Interviewer: How does a binder grip a site where aromatic and aliphatic side chains lie among charges of both signs?

Designer: It has to cover the greasy groups without leaving the charged ones short of water or a polar partner. Our target, a DUF488 domain-containing protein, poses that problem to an 83-residue minibinder. Every structure and binding effect we discuss comes from computation rather than measurement.

Interviewer: The target sequence is: MNILGGCEIFLMEEKVIYTMGYGGREFDEFVELLRFYGVEVVVDVRRFPTSKREEYKRENFERLLTERGFKYVYLGDLLGGYRSGGYESYMETSEYKRGIERVIELAEKYRVAIVCCERLPWRCHRRFIGDTLRERNLKVIHVIDKDRIWKTLL

The binder starts as: GSRVERMFLRALRRYAGQFSPEMLERIRRAFERVGYSDEDAATPERKRRLAQRIYRSVWEQGDNVSDADTDQLRAMLLAMAAQ

The predicted pose of the binder on its target:
């Protein structure tokens, strides 16, 4: 079998993870965003997965996403914000590192989106999750909207 | 000033014509907020990490940054880190 050009393995080793926020969006609008990027698995990283909108309360969010064909994984216990001593301190813990490994495992099989409420990635703890994943050689795309992403420095 | 301050100011002067006064102030404020020492200039990796901290600090000030300002800010900070 021709491995072709010798470069296919390098291209196939780049894993891609998306991050998104649902804030200010109707649920169907959020689903359209997920589908636009081809997301298959929603990883919920909210420390407290509640909402004023019923559709984003954890149990409803999981059910509605499952009905729409997405897999749902809650990792807010491991990756959620609101950590005493600050999130950057928390990133040194074994709990954080276990959450990161779980995300990487999912990304090996599926197109993954890391999701919280905040729409703007630079205001959300997911920016730090993104930095960690990028250090682990994954490509991270911080989604703001359809065809609109936050460009990181590195 | 310190070596890090000279690195930053050299890059800022090179790119100053590309930014509005408001954006220049936002960049200066970001540099003042991130905390630095000459250890941040000790290796290329440390210089890049400093540039990342400044970049994030510009964005964390709240308002969006236009695409044009983003491109110029990235260019400036990468040039700073390459010194």
């Amino acid at each position: 079998m021709n491995i072709l050009g010798g470069c296919e393995i390098f291209l196939m080793e780049e894993k891609v993870i998306y991050t998104m926020g649902y804030g200010g969006r109707e649920f169907d609008e959020f689903v359209e965003l997920l589908r636009f990027y081809g997301v298959e698995v929603v990883v919920d990283v909210r420390r407290f997965p509640t909402s004023k909108r019923e559709e984003y309360k954890r149990e409803n969010f999981e059910r509605l996403l499952t009905e729409r064909g997405f897999k749902y994984v809650y990792l807010g216990d491991l990756l959620g914000g609101y950590r005493s001593g600050g999130y950057e301190s928390y990133m040194e813990t074994s709990e954080y590192k276990r959450g990161i490994e779980r995300v990487i495992e999912l990304a090996e099989k599926y197109r993954v989106a890391i999701v919280c409420c905040e729409r703007l990635p630079w205001r959300c703890h997911r920016r730090f999750i993104g930095d960690t994943l990028r250090e682990r050689n994954l490509k991270v795309i911080h989604v703001i909207d359809k065809d609109r992403i936050w460009k990181t420095l590195l | 000033g310190s070596r890090v301050e000279r690195m930053f100011l050299r890059a800022l002067r090179r790119y100053a014509g590309q930014f509005s006064p408001e954006m220049l102030e936002r960049i200066r404020r970001a540099f003042e907020r991130v905390g630095y020492s000459d250890e941040d200039a000790a290796t290329p990796e440390r210089k890049r990490r400093l540039a990342q901290r400044i970049y994030r600090s510009v964005w964390e000030q709240g308002d969006n940054v236009s695409d044009a300002d983003t491109d110029q800010l990235r260019a400036m900070l990468l040039a700073m880190a390459a010194q």

What does the first step, Y55E+R56I in binder helix 4, do?

Designer: It is predicted to be strongly deleterious. Originally, Y55 rests against target W150, T152 and L153 and hydrogen-bonds to the backbone of K151, while R56 forms a salt bridge with target D131. The edited binder has no reliable placement. Swapping a ring for a charge on that largely nonpolar patch is a plausible cause, though the edits are not separated. The start remains the incumbent, our best design so far.

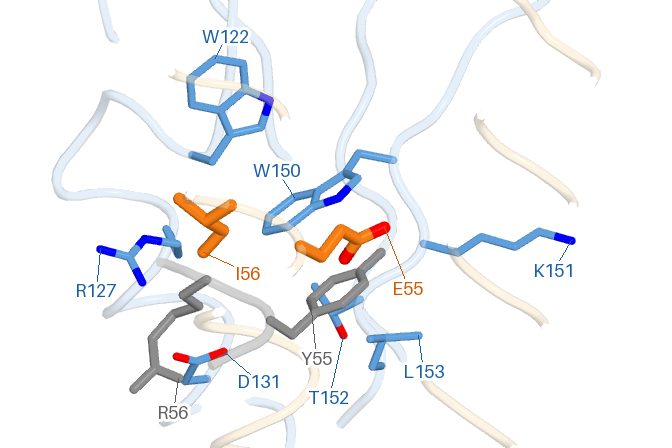
Y55E+R56I near target W122, R127, D131 and W150 to L153, with old side chains gray, new ones orange and target residues blue. Here and below, any dashes link polar atoms that lie close in one sampled model; a bond that most other predictions lack is treated as absent in the text.

Interviewer: What about R56Y?

Designer: Predicted affinity rises, and this becomes the incumbent. The salt bridge to target D131 gives way to a hydrogen bond, and the ring lies against target R127, F128 and W150. Tyrosine seems to suit this mixed surface by covering it while still offering the aspartate a partner.

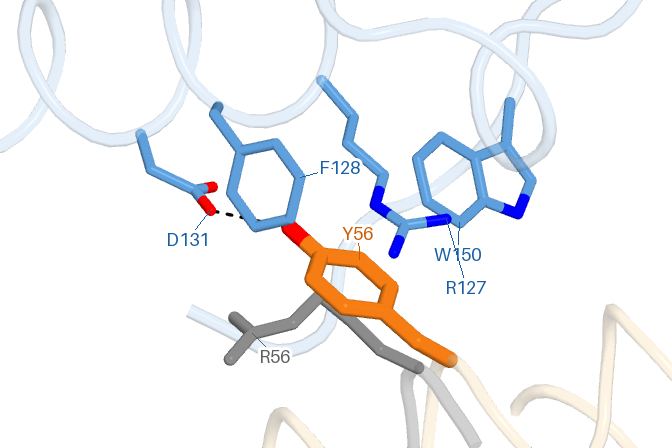
R56Y with target R127, F128, D131 and W150.

Interviewer: And E45R+R48I, earlier in helix 4?

Designer: The pair is predicted to strengthen binding and is carried forward. E45 has no lasting partner, whereas R45 forms a salt bridge with target E135. R48 leans on target L154, while I48 only grazes L153 and L154, and binder Q52 loses its contact with L154. The new charge pair may explain the gain, but neither edit can be credited alone.

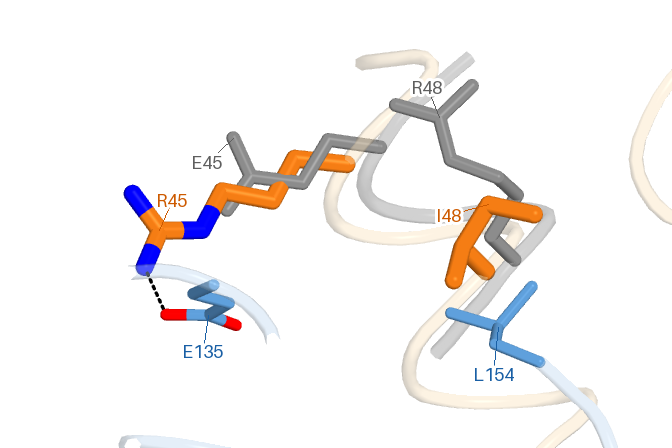
E45R+R48I with target E135 and L154.

Interviewer: How does Y55I+D63N fare?

Designer: By the model, it is far less likely to bind, so the incumbent stays. There, Y55 covers the target loop from W150 to L153, and D63, in a binder loop, touches target L120 and W122 and pairs with R123. The variant yields no trustworthy arrangement to inspect. Isoleucine lacks tyrosine's ring and hydroxyl, and asparagine lacks aspartate's charge, so either loss could contribute.

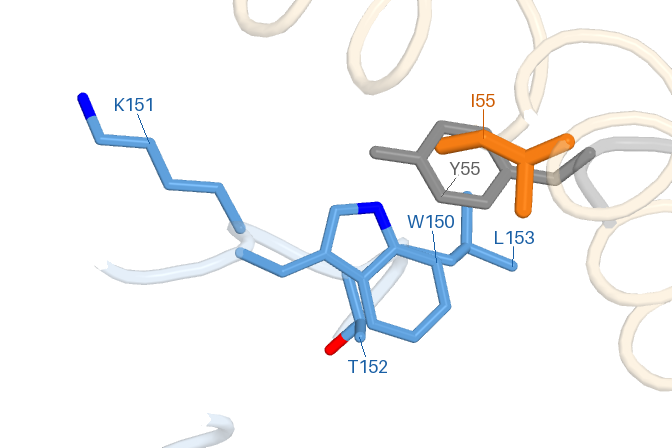
Y55I with target W150, K151, T152 and L153.

Interviewer: What happens with Q52L in helix 4?

Designer: Predicted affinity falls, and the edit is dropped. Glutamine touches target L153, and leucine adds D131 and L154. Elsewhere, binder R53 meets target E88, while D63 loses target L120 and its salt bridge to R123. One reading is that a hydrocarbon crowds the D131 carboxylate without giving it a hydrogen bond.

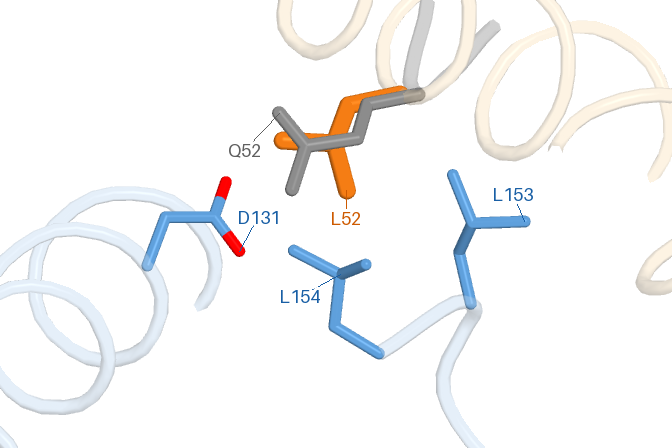
Q52L with target D131, L153 and L154.

Interviewer: And Y55L by itself?

Designer: It is predicted to weaken binding greatly and is not kept. With tyrosine's packing and its hydrogen bond to the target K151 backbone removed, the model cannot settle on a bound position. This single edit suggests that hydrophobicity alone is insufficient here, which fits the glutamate and isoleucine variants too.

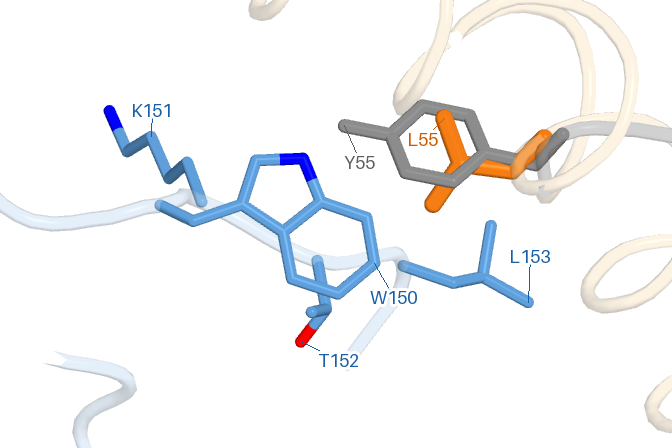
Y55L with target W150, K151, T152 and L153.

Interviewer: What does A51I do, a helical turn away?

Designer: It is predicted to be deleterious, so alanine stays. A51 just brushes target L153. Isoleucine sits against it, but binder L78 loses its own contact with L153, while R53 gains one with target E88. The larger side chain may simply displace a useful neighbor.

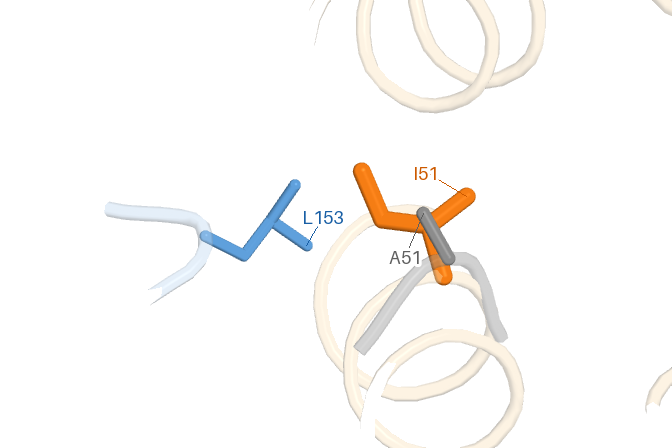
A51I with target L153.

Interviewer: What about A51M+D63N?

Designer: That design is less likely to bind, by the model, and is set aside. Methionine reaches target L153 no better than alanine. N63 only skims target W122 and R123, giving up aspartate's packing and salt bridge. That loss could matter, but the methionine may also carry a cost.

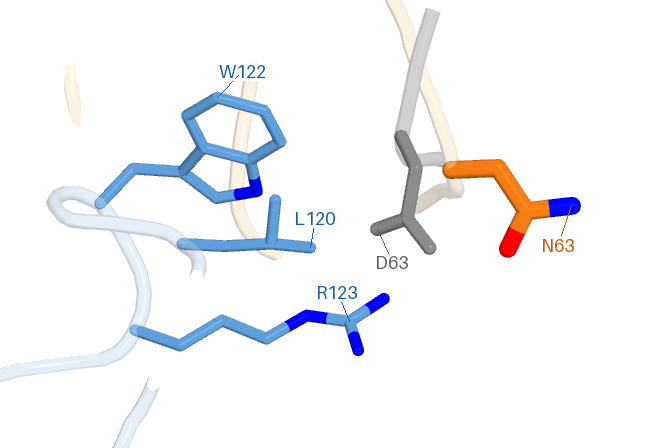
D63N with target L120, W122 and R123.

Interviewer: And D63N+N64H, both in the binder loop?

Designer: This step is predicted to be neutral, leaving the incumbent in place. N63 trades aspartate's packing and salt bridge for a hydrogen bond to target R123, and binder G62 gains a backbone hydrogen bond to that arginine. Position 64 stays at the fringe of target R148. The new bonds may compensate, so the charge at 63 does not look indispensable.

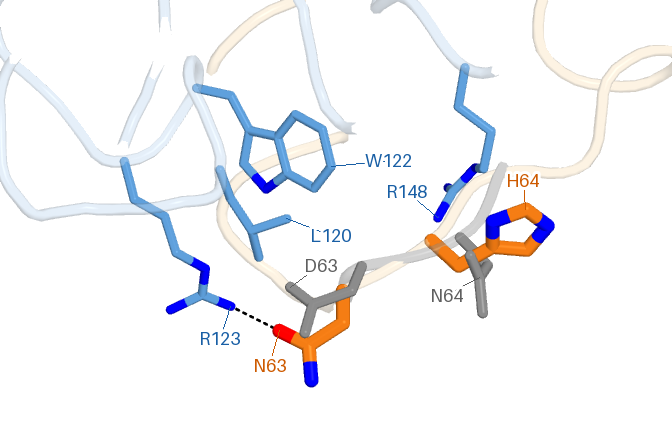
D63N+N64H with target L120, W122, R123 and R148.

Interviewer: How about W59V in helix 4?

Designer: Predicted affinity falls steeply, and tryptophan is retained. W59 nestles against target W122 and W150 and makes a backbone hydrogen bond with W122. With valine, no dependable complex emerges. A small branched side chain probably cannot span those target rings as an indole does.

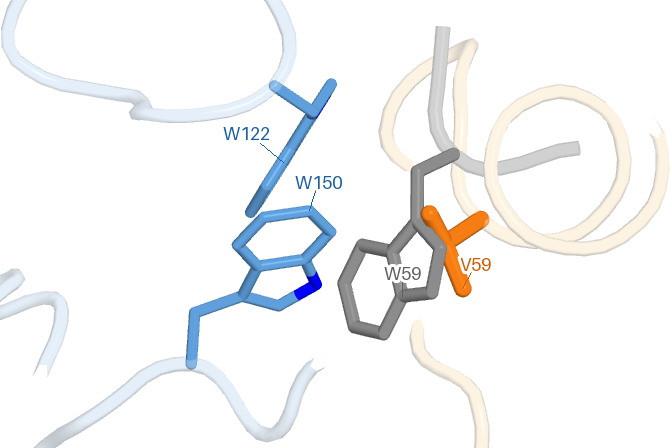
W59V with target W122 and W150.

Interviewer: What comes of Y56K+R74I?

Designer: The pair is predicted to be highly deleterious and is discarded. K56 touches target W122 and R127 but loses tyrosine's contacts with F128, W150 and D131, and it puts a positive charge beside R127. In helix 5, I74 still meets target K151 and L153, without arginine's hydrogen bonds to the T152 and L153 backbone. The salt bridges from binder E60 to target R127 and from D63 to target R123 also vanish. Repulsion and lost hydrogen bonds may both contribute.

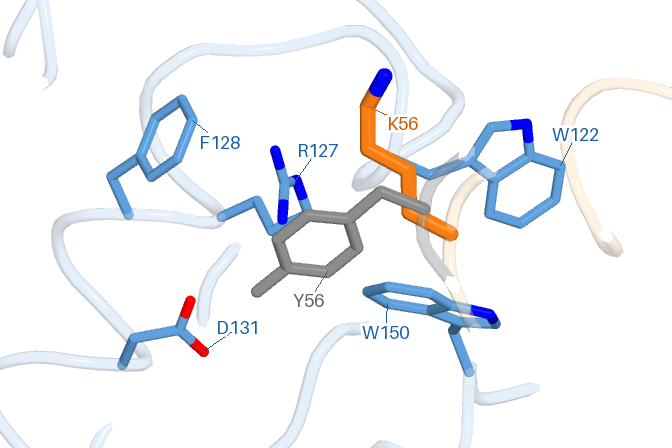
Y56K with target W122, R127, F128, D131 and W150.

Interviewer: And Y56F+L78I?

Designer: It is predicted to weaken binding sharply, so the incumbent holds. F56 lies against target W122 and R127, losing F128, W150 and the hydrogen bond to D131. In helix 5, I78 scarcely reaches target L153, which L78 rests on. The tyrosine hydroxyl may hold its ring in place, although the edit at 78 prevents a clean attribution.

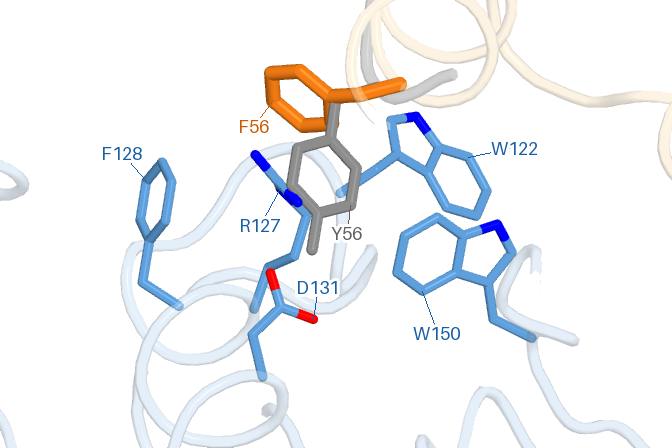
Y56F with target W122, R127, F128, D131 and W150.

Interviewer: What does Q52N+Q72A do?

Designer: It is predicted to be beneficial and becomes the incumbent. Position 52 exchanges its contact with target L153 for a hydrogen bond to D131. Binder G62 gains backbone hydrogen bonds with target W122 and R123, while D63 loses target L120. Position 72, in helix 5, has no persistent target contact before or after. A polar partner for D131 is an appealing explanation, consistent with the leucine result, but Q72A could act indirectly.

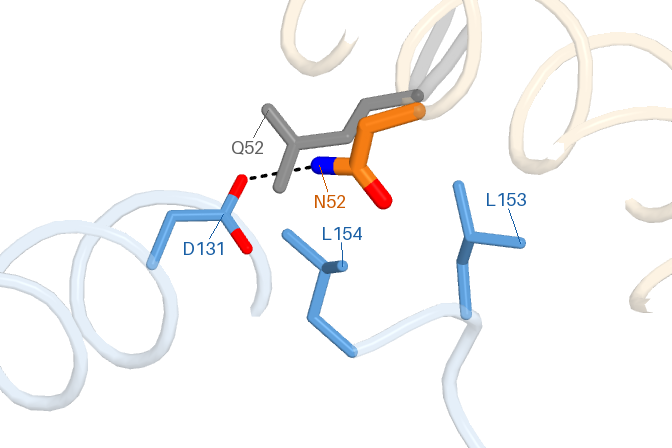
Q52N with target D131, L153 and L154.

Interviewer: How does Y55L+R74F fare?

Designer: By the model, it is much less likely to bind, and neither edit is kept. L55 retains target T152 and L153 but loses W150, and F74 lies along target K151 to L153. Both give up hydrogen bonds to that loop's backbone, and binder G62 loses its bonds too. Salt bridges appear from binder R49 to target E92 and from R53 to target E88, apparently without making up the difference.

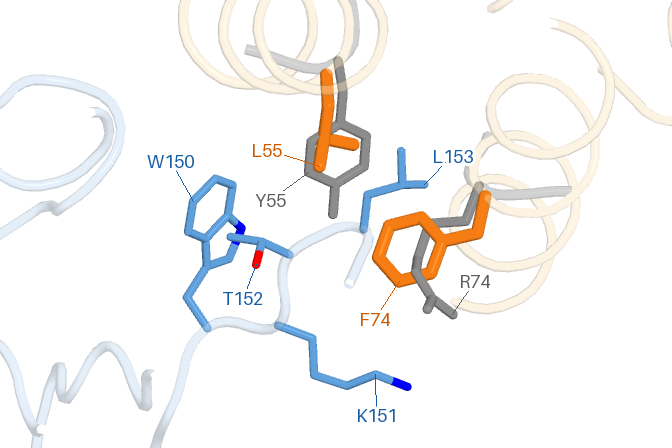
Y55L+R74F with target W150, K151, T152 and L153.

Interviewer: What about L9E in helix 1?

Designer: Predicted affinity is essentially unchanged, and so the incumbent stays. Neither leucine nor glutamate engages the target in a sustained way, which fits a position outside the interface.

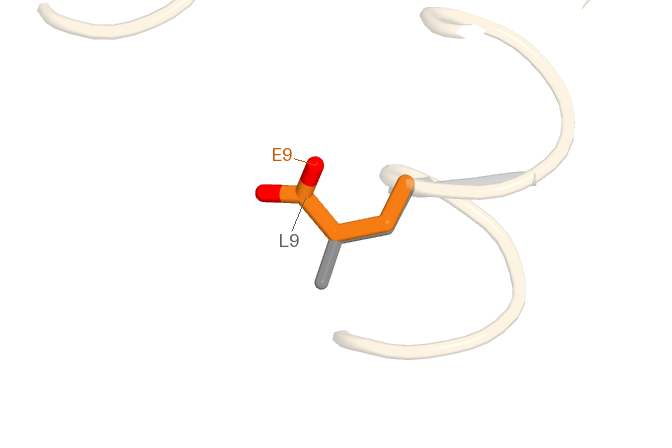
L9E, with no target residue near enough to be drawn.

Interviewer: And E60L+R74D?

Designer: This step is predicted to be severely deleterious and is rejected. In the incumbent, E60 in helix 4 pairs with target R127, and R74 hydrogen-bonds to the backbone of target T152 and L153. The variant cannot be placed with confidence. Leucine cannot form that salt bridge, and aspartate lacks arginine's reach and hydrogen-bond donors, so either edit could be responsible.

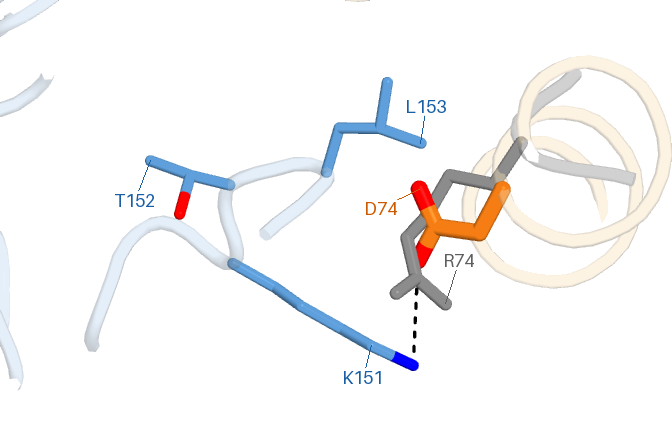
R74D with target K151, T152 and L153.

Interviewer: Which design is best overall?

Designer: The one carrying E45R+R48I+Q52N+R56Y+Q72A, which is predicted to bind far better than the start and has a confidently modelled interface. Its sequence is: GSRVERMFLRALRRYAGQFSPEMLERIRRAFERVGYSDEDAATPRRKIRLANRIYYSVWEQGDNVSDADTDALRAMLLAMAAQ

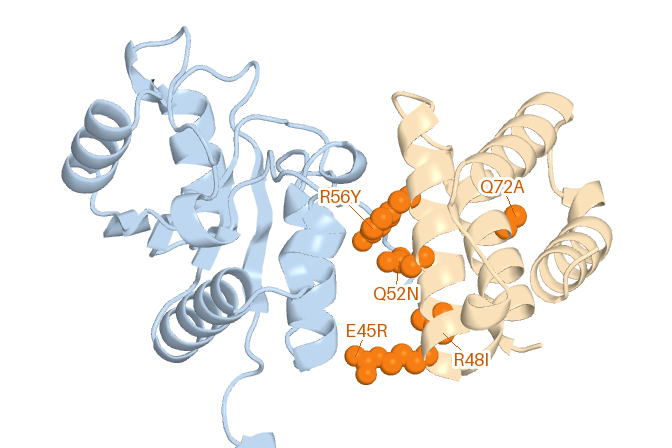
The whole final complex, with the target pale blue, the binder pale orange and side chains that differ from the start as orange spheres.

Interviewer: So what does this target want from a binder?

Designer: The predictions favor an aromatic core on helix 4: Y55 along the target loop from W150 to L153, W59 against target W122 and W150, and Y56 covering target R127, F128 and W150 while bonding to D131. Single edits support each of these choices.

Around that core they favor polar partners, though this evidence comes mostly from paired edits: N52 for target D131, E60 for target R127, and R74 for the backbone of target T152 and L153. A nearby arginine seems to suit target E135, although in the final complex binder R49 fills that role instead of R45. Beside target L153, they favor keeping a small A51 and the leucine at 78.

They disfavor replacing the core rings with aliphatic or charged side chains, placing leucine at 52 beside target D131, adding bulk at 51, and giving up hydrogen bonds to the target backbone for nonpolar contact alone.